Q: Which surface of the target does this antibody cover? The target is the N-terminal domain of a peptidase M17 leucyl aminopeptidase from Desulfuromonas, and each chain is numbered sequentially as shown.
Target sequence: MTAPDLVEIPIDRIQGEVVAVLYFEDERPPRGPAALLDWRLNGVLTELLVQGRAAGHVGEQILVPNNGKLGADWALFLGGGRWEGRGKKSYRTLVEQALDTCRGLNLSRVGIGLTPLEGMGEGSAEKMVSQALGRRTVTDLECQLCLG
Starting VH and VL: VH: EVQLQESGPSLVKPSQTLSLTCSVTGDSIFSSGVSWIRKFPGNKLEYMGYIKYSGRTFYHPSLKSRISITRDTSKNQHYLQLSSVTTEDTATYYCANRLLRYWGEGTLVTVSA VL: DIVLTQSPATLSVTPGDSVSLSCRASQSVDQNLHWYQQKSHESPRLLIKYASELQSGIPSRFSGSGSGTDFTLSINSVETEDFGMYFCQQDDVEPLTFGGGTKLEIK

Structure prediction before any mutation:
């Protein structure tokens, strides 16, 4: 299990099978990496949110095929719960859950887009991903990380 | 391989605006954002702020009233402006990527009447 | 802002000596503490990231340790090319901050 490959490119340009982003209960419209993927996918997430077919609850998963505008074959939107008021410990759990979901899909390689908490240094967010990748060693998962 | 290069005037008069350019070449993945750092005489380093690819900025609170960081994504250039300079702004100015793993060569700016 | 206090300010050594440089943070930064070397007329160079991870291309005589508030950069058998300034830097919390530096000089 290796550390993530921290990349300084937008989530929509990451190559591979899947790019994964988080969307939240209390962010309308979506923000950060999720907003960028949604914009490239013609507002598919926003439409589901407006219709009430998605809400951002923990456990929600939306898998959307590439429409020709992404570098990856699929976009995975993961519900992250509430964003406001989230502390560092809760954020670590969110990162762990996102990676566990990718492992549960039997992916060998994923691009993940995360936004650090307000005031959180990007180094702290990168380290949390590295620790989460090392937590389970049964399945190798190569991760490219975009911090938006 | 990534290269960052600072450019701009080496001498600025007090009360004027210091203006610098950071040009990024090599690997296009570093066009996503840059940080600005300065080193004072006496070897003190100060983090000044960053700009992300999205255009969002962060400024050190001590500089917030005087600093502006902008960019031109079509040119892979980022710009630092620091207004109302004094001799205490004399420093070597660096641009770097956001995690400070790759640094430019630095450019000395002297503020003197 | 998180204050990083480096000690000693100056360390005079003979090539071949082993040395340790200290960085102390005013509050916990977990492992989000990085070490840089800056030689005269050069830009800072990353040596150690995340307290103890040796950056690619950096000689193995450099090592780092610590977590929380107390961190150490160690140089085993100093070489003539190692003289210069050493800075710690934290990125756990914005704004990013640097220590005041330790000057490593020839005795």
């Amino acid at each position: 299990m290796t550390a993530p490959d921290l990349v300084e490119i937008p989530i929509d340009r990451i190559q591979g099978e899947v790019v994964a982003v988080l969307y939240f209960e209390d962010e309308r419209p979506p923000r950060g990496p999720a907003a960028l993927l949604d914009w490239r996918l013609n507002g598919v997430l926003t439409e589901l949110l407006v219709q009430g077919r998605a809400a951002g609850h923990v456990g929600e998963q939306i898998l959307v095929p590439n429409n020709g505008k992404l570098g990856a074959d699929w976009a995975l939107f993961l519900g992250g719960g509430r964003w406001e008021g989230r502390g560092k410990k809760s954020y670590r759990t969110l990162v762990e859950q996102a990676l566990d979901t990718c492992r549960g899909l039997n992916l060998s390689r994923v691009g993940i887009g995360l936004t650090p908490l307000e005031g959180m240094g990007e180094g702290s967010a990168e380290k949390m991903v590295s620790q989460a990748l090392g937590r389970r060693t049964v399945t190798d998962l190569e991760c490219q990380l975009c911090l938006g | 391989e990534v290269q960052l290069q600072e450019s701009g005037p080496s001498l600025v008069k007090p009360s004027q605006t210091l203006s610098l350019t950071c040009s990024v070449t090599g690997d296009s993945i570093f066009s996503s954002g840059v940080s600005w750092i300065r080193k004072f005489p006496g070897n003190k380093l100060e983090y000044m702020g960053y700009i992300k690819y999205s255009g969002r900025t962060f400024y050190h609170p001590s500089l917030k009233s005087r600093i502006s960081i902008t960019r031109d994504t079509s040119k892979n250039q980022h710009y630092l402006q620091l207004s109302s300079v004094t001799t205490e702004d004399t420093a070597t100015y660096y641009c770097a990527n956001r995690l400070l793993r790759y640094w430019g060569e630095g450019t000395l700016v002297t503020v003197s009447a | 802002d998180i204050v990083l206090t480096q000690s000693p300010a100056t360390l005079s050594v003979t090539p071949g000596d082993s040395v340790s440089l200290s960085c102390r943070a005013s509050q916990s930064v977990d492992q989000n503490l990085h070490w840089y070397q800056q030689k005269s007329h050069e830009s800072p160079r990353l040596l150690i990231k995340y307290a103890s991870e040796l950056q690619s291309g950096i000689p193995s005589r450099f090592s780092g340790s610590g977590s929380g508030t107390d961190f150490t950069l160690s140089i085993n058998s100093v070489e003539t090319e190692d003289f210069g300034m050493y800075f710690c830097q934290q990125d756990d919390v914005e704004p990013l901050t640097f220590g005041g530096g330790t000057k490593l000089e020839i005795k």

A: In the starting model, VH sits over the target's loop around Glu8 and reaches its C-terminal end at Leu147 and Gly148. VL covers the stretch from Gly119 to Lys127 and the nearby Lys88. The surface mixes charges: Glu8, Glu122 and Glu126 are acidic, while Lys88 and Lys127 are basic. The structures are computed models, and whether a mutation helps, harms or leaves binding unchanged is also a computed judgment, not a measurement. Real binding is unknown.

Q: Start with the light chain, at CDR-L3. Is the VL Leu96Tyr variant worse at binding the target than the starting design, our first reference?

A: Yes, it is predicted to be worse, so the reference stays. Leu96 has no steady target contact. Tyr96 packs on the target's Gly121 and hydrogen-bonds to the backbone of Glu122, but VL Tyr50 loses its hydrogen bond to the backbone of Gly123. Perhaps the larger side chain disturbs its surroundings more than its new contacts repay.

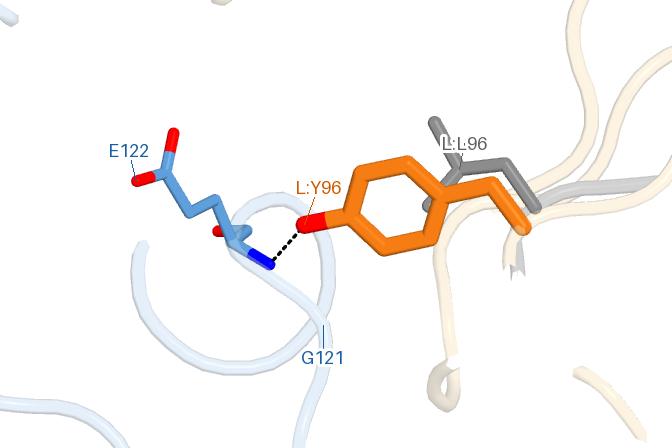
VL Leu96Tyr, with the old side chain in gray, the new one in orange and the target's Gly121 and Glu122 in blue. Here and below, any dashes link polar atoms that lie close in one sampled model; the discussion ignores those that don't recur across predictions.

Q: Before I put VH Lys52Leu on the order sheet, tell me: does it hurt binding to the target?

A: Yes, predicted binding suffers badly, and the reference is kept. Lys52, in CDR-H2, hydrogen-bonds to the backbone of the target's Gly148. Leu52 only packs on that glycine, and the whole pose shifts. VL Asp30 loses its salt bridge with Lys88, and VH Arg98 its hydrogen bond to the backbone of Leu147. A likely reason is that leucine's side chain cannot hydrogen-bond.

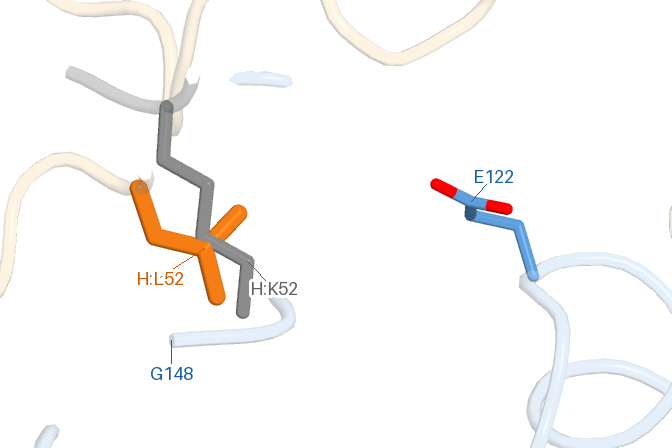
VH Lys52Leu, shown with the target's Glu122 and Gly148.

Q: Would you tell me where the double variant VL Gln31Gly and Asp92Ser stands relative to the reference?

A: Far behind it, by prediction, so nothing carries forward. Gln31, in CDR-L1, packs on the target's Lys127. Asp92, in CDR-L3, forms a salt bridge with Lys88, a hydrogen bond to Ser124 and a backbone-to-backbone bond with Gly121. The variant's pose is too uncertain to read new contacts. Uncharged serine cannot replace the salt bridge, which may matter, but the two mutations aren't separated.

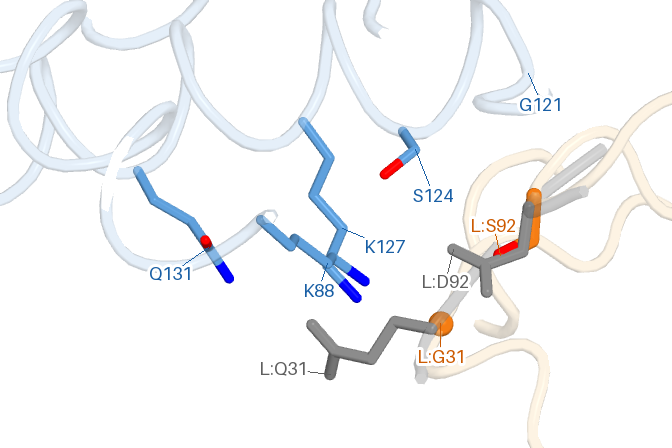
VL Gln31Gly and Asp92Ser, shown with the target's Lys88, Gly121, Ser124, Lys127 and Gln131.

Q: Next, VL Asp30Trp with Asp91Leu. Is this variant worse at binding the target than the reference?

A: Yes, much worse by prediction, and the reference is unchanged. Asp30 forms a salt bridge with the target's Lys88, while Asp91 makes only slight contact around Gly121 to Ser124. The model places neither replacement reliably. Tryptophan carries no negative charge to offer Lys88, a plausible part of the problem, though the share due to Leu91 is unknown.

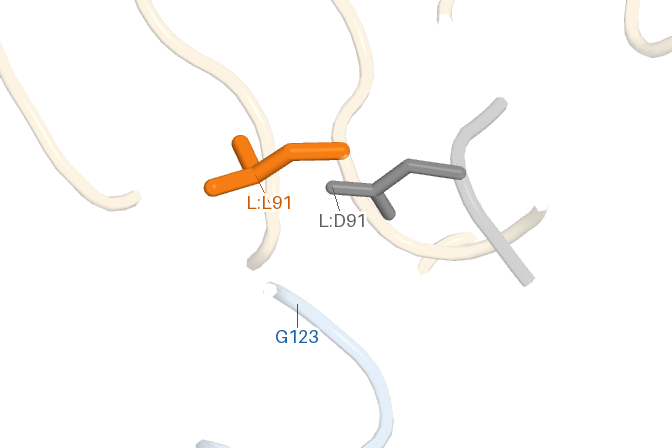
VL Asp91Leu, shown with the target's Gly123.

Q: Before I put VH Gly33Leu plus VL Asp92Glu on the order sheet, tell me: does the pair hurt binding?

A: Yes, the predicted loss is large, and the reference stays. VH Gly33, in CDR-H1, lies lightly against the target's Glu8. VL Asp92 holds Lys88, Ser124 and Gly121. The new pose can't be trusted, so neither mutation can be blamed from contacts. One possibility is that leucine is too bulky where glycine has no side chain.

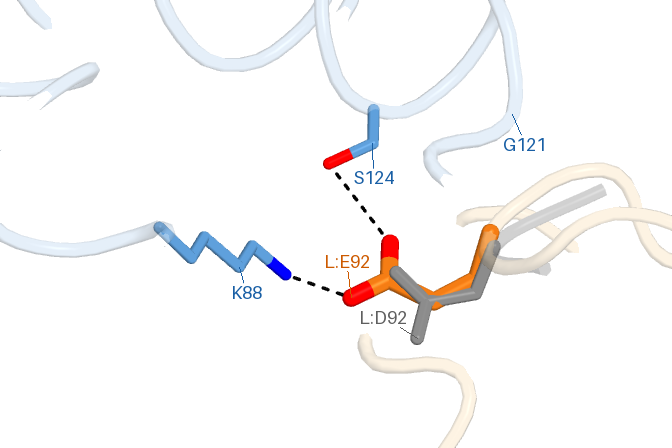
VL Asp92Glu, shown with the target's Lys88, Gly121 and Ser124.

Q: Where does the variant with VL Gln31Tyr and Asn32Tyr stand relative to the reference?

A: Well behind, according to the predictions, so it is set aside. In the reference, Gln31 packs on the target's Lys127 and Asn32 on Ser124. With both tyrosines in CDR-L1, no dependable pose emerges. Two bulky rings side by side may simply not fit here, but which one does the harm can't be told.

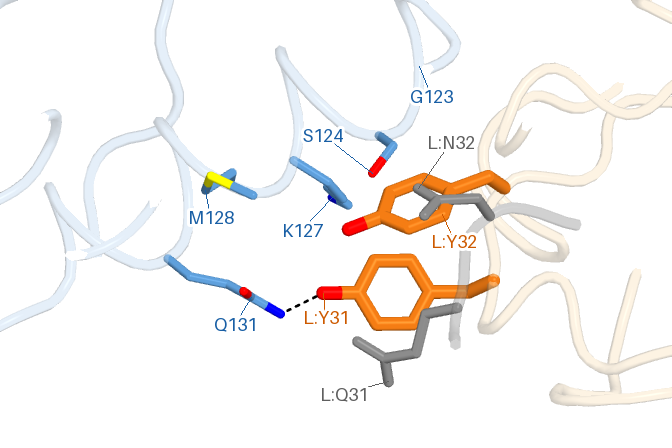
VL Gln31Tyr and Asn32Tyr, shown with the target's Gly123, Ser124, Lys127, Met128 and Gln131.

Q: Back to CDR-H2. Is the VH Ser54Asn variant worse at binding the target than the reference?

A: No, it is predicted to be better, and it becomes the new reference. Ser54 has no steady target contact, and Asn54 only grazes Gly148. The larger changes are nearby: VH Lys52 gains a salt bridge with the target's Glu122, and VH Tyr53 now packs on Glu8 and Ile9. Some hydrogen bonds disappear, including those from VH Ser32 and Asn97 to Glu8. Asn54's own contact doesn't explain the gain; any benefit is probably indirect.

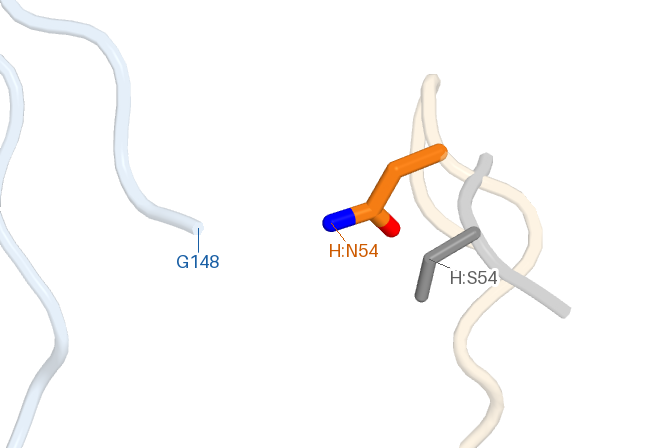
VH Ser54Asn, shown with the target's Gly148.

Q: Before I put VL Asp30Glu with Glu94Leu on the order sheet, tell me: does it hurt binding?

A: No, the pair is predicted to help, and both mutations join the reference. Asp30 bridges the target's Lys88; Glu30 bridges both Lys88 and Arg92, plausibly because its acidic side chain is longer. At position 94, in CDR-L3, leucine keeps the packing on Gly119 and the backbone-to-backbone hydrogen bond there. The pair was judged together, so the credit can't be divided.

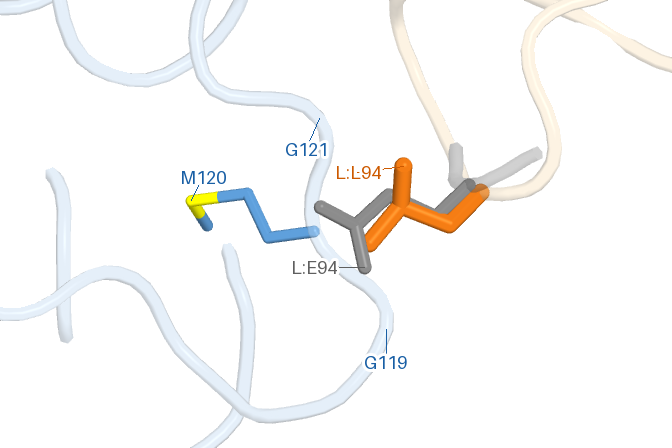
VL Glu94Leu, shown with the target's Gly119, Met120 and Gly121.

Q: Where does the VL Ser52Asn variant stand relative to this updated reference?

A: Level with it, by prediction, so the mutation isn't adopted. Neither Ser52 nor Asn52, in CDR-L2, makes a steady contact with the target. Swapping one small polar residue for another away from the contacts would be expected to change little.

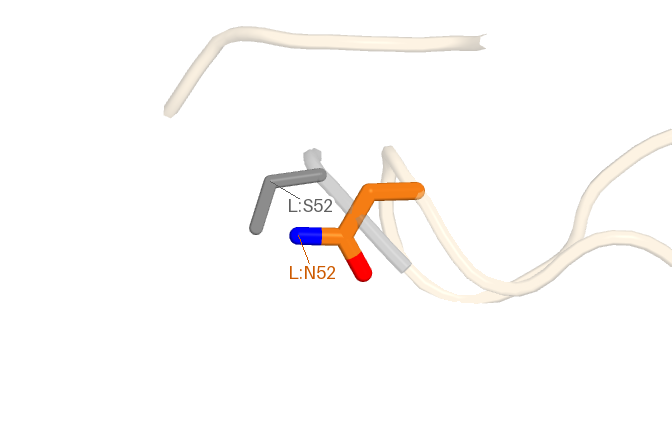
VL Ser52Asn, with no target residue close enough to be drawn.

Q: Is the variant combining VH Leu99Ser and VL Asp92Leu worse at binding the target than the reference?

A: Yes, far worse in the predictions, and the reference holds. VH Leu99, in CDR-H3, packs on the target's Leu6 and Glu122; Ser99 makes only light contact with Leu6 and Glu8. VL Leu92 keeps the backbone bond with Gly121 but loses the salt bridge with Lys88 and the hydrogen bond to Ser124. Each mutation seems to put the wrong polarity in its place, though their separate costs are unknown.

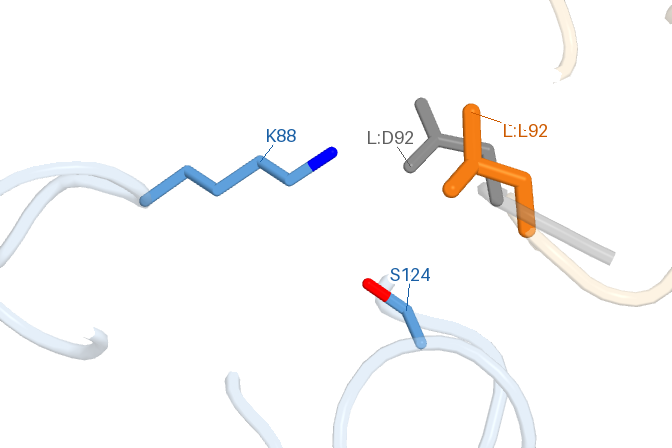
VL Asp92Leu, shown with the target's Lys88 and Ser124.

Q: Before I put VL Gln31Glu on the order sheet, tell me: does it hurt binding to the target?

A: No, it is essentially neutral by prediction, and the reference keeps Gln31. In this reference, Gln31 only brushes the target's Lys127 and Gln131, whereas Glu31 forms a salt bridge with Lys127. That sounds like an improvement, but VL Glu53 already pairs with the same lysine, so a second acid may add little.

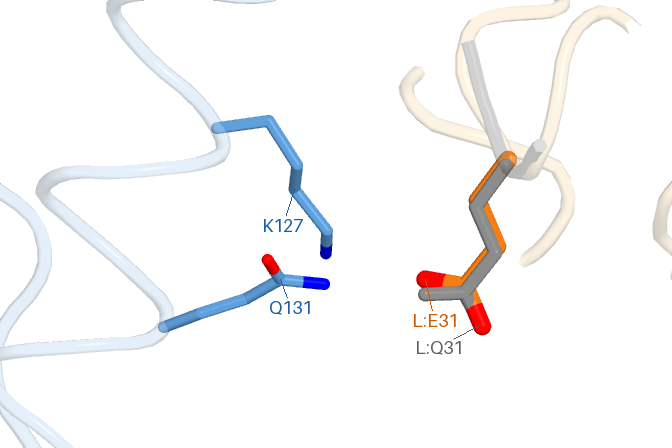
VL Gln31Glu, shown with the target's Lys127 and Gln131.

Q: VL Asp92Glu returns, now with VH Ser32Asn. Where does this variant stand relative to the reference?

A: Ahead of it, the predictions say, so both mutations are carried forward. VH Ser32 barely meets the target's Glu8, while Asn32 packs on it and hydrogen-bonds to its backbone. VL Glu92 keeps every contact of Asp92 and also packs on Lys88, perhaps thanks to its extra length. VH Phe30 gains packing on Asp5 and Leu6. Glu92 can evidently sit in a favorable model, which casts more suspicion on VH Leu33 in the earlier pair, though the background has changed too.

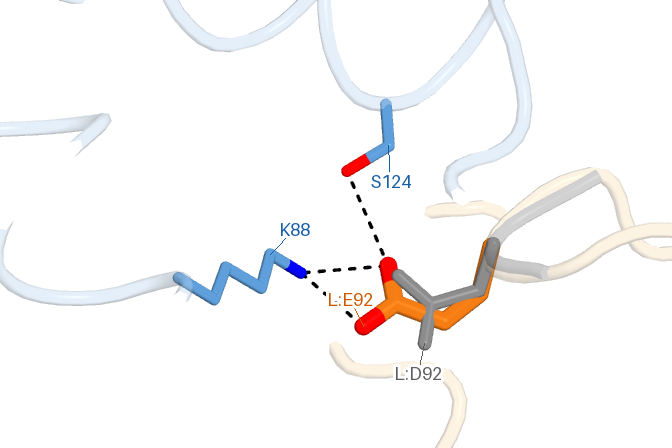
VL Asp92Glu, shown with the target's Lys88 and Ser124.

Q: Is the VH Tyr53Glu variant worse at binding the target than this new reference?

A: Yes, it is predicted to be worse, and Tyr53 stays. That tyrosine, in CDR-H2, packs on the target's Glu8, Ile9, Pro10, Cys146 and Leu147, and its backbone hydrogen-bonds to Glu8. Glu53 keeps only the packing on Pro10, and VH Ile29 loses its contacts with Val7, Glu8 and Ile9. The likely reason is the loss of a broad aromatic side chain.

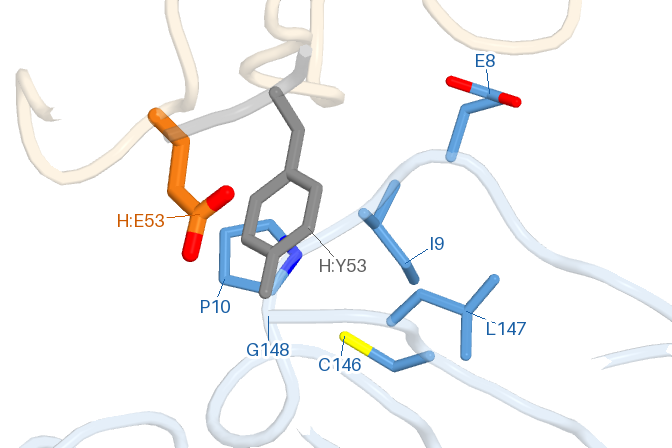
VH Tyr53Glu, shown with the target's Glu8, Ile9, Pro10, Cys146, Leu147 and Gly148.

Q: Before I put VH Lys52Asn with Arg98Gly on the order sheet, tell me: does it hurt binding?

A: Yes, predicted binding drops sharply, so the reference stands. Lys52 bridges the target's Glu122 and hydrogen-bonds to the backbone of Gly148, but Asn52 makes no steady contact. Arg98, in CDR-H3, bridges Glu8 and Glu122, and Gly98 merely touches Glu122. Both positive charges facing this acidic patch are gone, which probably explains much of the loss, in unknown shares.

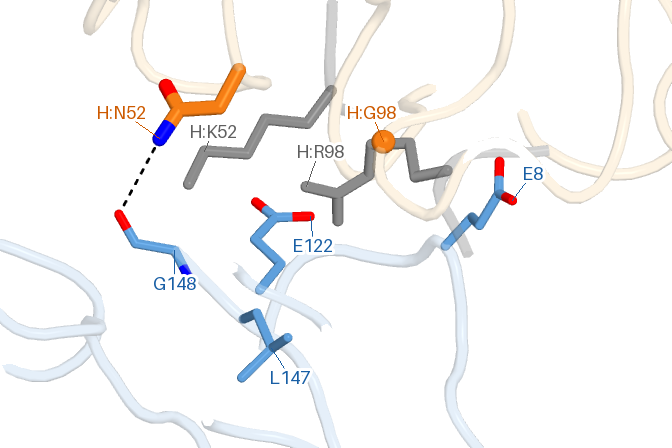
VH Lys52Asn and Arg98Gly, shown with the target's Glu8, Glu122, Leu147 and Gly148.

Q: Where does the variant with VL Asp91Gly and Leu94Arg stand relative to the reference?

A: Far behind, by prediction, and neither mutation is kept. Asp91 packs on the target's Gly123. Leu94 packs on Gly119 and Met120 and shares a backbone-to-backbone hydrogen bond with Gly119. The variant's placement is too unsure to show what replaces them. A long, charged arginine may suit leucine's place poorly, but Gly91 could be equally at fault.

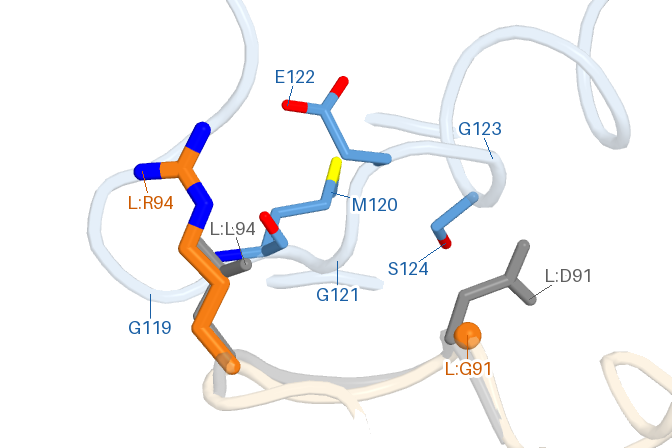
VL Asp91Gly and Leu94Arg, shown with the target's Gly119, Met120, Gly121, Glu122, Gly123 and Ser124.

Q: Is the variant with VH Leu99Gly and VL Leu94Ile worse at binding the target than the reference?

A: Yes, it is predicted to be worse, and the reference doesn't move. VH Leu99 packs on the target's Leu6, Glu122 and Glu126; Gly99, with no side chain, has no steady contact. VL Ile94 keeps its hold on Gly119 but loses the packing on Met120. VH Phe30 also lets go of Asp5 and Leu6. The contacts point more to Gly99, but the mutations weren't judged apart.

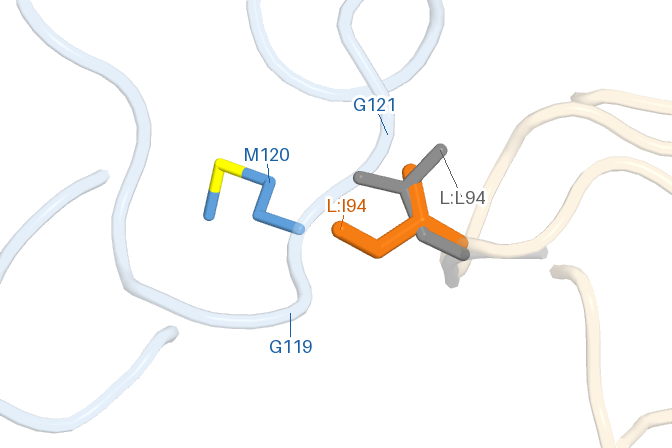
VL Leu94Ile, shown with the target's Gly119, Met120 and Gly121.

Q: Before I put VH Tyr53Arg with VL Tyr50Gly on the order sheet, tell me: does it hurt binding?

A: Yes, binding is predicted to suffer, and both tyrosines remain. VH Arg53, like Glu53 before it, keeps only the packing on the target's Pro10. VL Tyr50, in CDR-L2, packs on Gly123, Glu126 and Lys127 and hydrogen-bonds to Glu126 and the backbone of Gly123; Gly50 barely meets Lys127. Losing two aromatic side chains is a reasonable explanation, with the split between them unknown.

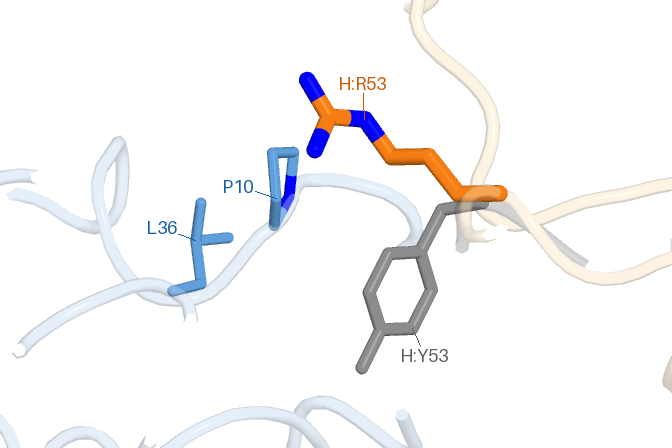
VH Tyr53Arg, with the old binder laid onto the new pose and the target's Pro10 and Leu36 shown.

Q: Which design is the overall best, then?

A: The reference carrying VH Ser32Asn and Ser54Asn with VL Asp30Glu, Asp92Glu and Glu94Leu. It is predicted to bind far better than the starting design.
Final VH and VL: VH: EVQLQESGPSLVKPSQTLSLTCSVTGDSIFSNGVSWIRKFPGNKLEYMGYIKYNGRTFYHPSLKSRISITRDTSKNQHYLQLSSVTTEDTATYYCANRLLRYWGEGTLVTVSA VL: DIVLTQSPATLSVTPGDSVSLSCRASQSVEQNLHWYQQKSHESPRLLIKYASELQSGIPSRFSGSGSGTDFTLSINSVETEDFGMYFCQQDEVLPLTFGGGTKLEIK

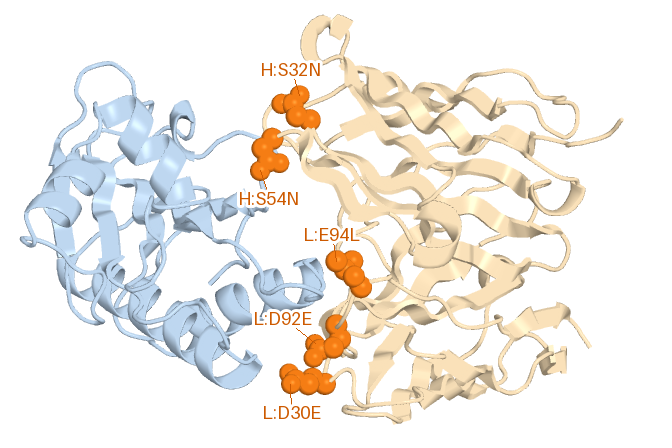
The whole final complex, with the target in pale blue, the binder in pale orange and the side chains that differ from the start as orange spheres.

Q: What does this target want from a binder?

A: The predictions favor matching its charges and filling its less polar spots. On VH, keep positive side chains at 52 and 98 for Glu122, with Arg98 also reaching Glu8. Losing Lys52 alone is costly; Arg98 was tested only in a pair. Keep Tyr53 for its broad packing, since glutamate alone fails there and arginine does no better in a pair. Leu99 looks valuable for packing, though serine and glycine were each tried with a second mutation. Asn32 and Asn54 are favored, the latter without a clear contact reason.

On VL, acids at 30 and 92 suit Lys88, and glutamate is in the best design at both. Tyr50 and Leu94 appear to serve Gly123 and Gly119, but their replacements were tested only in pairs. Position 31 tolerates glutamate and position 52 tolerates asparagine, without gain. Avoid tyrosine at 96, and be wary of leucine at VH 33 and paired tyrosines at VL 31 and 32. A new contact alone is no guarantee of better predicted binding.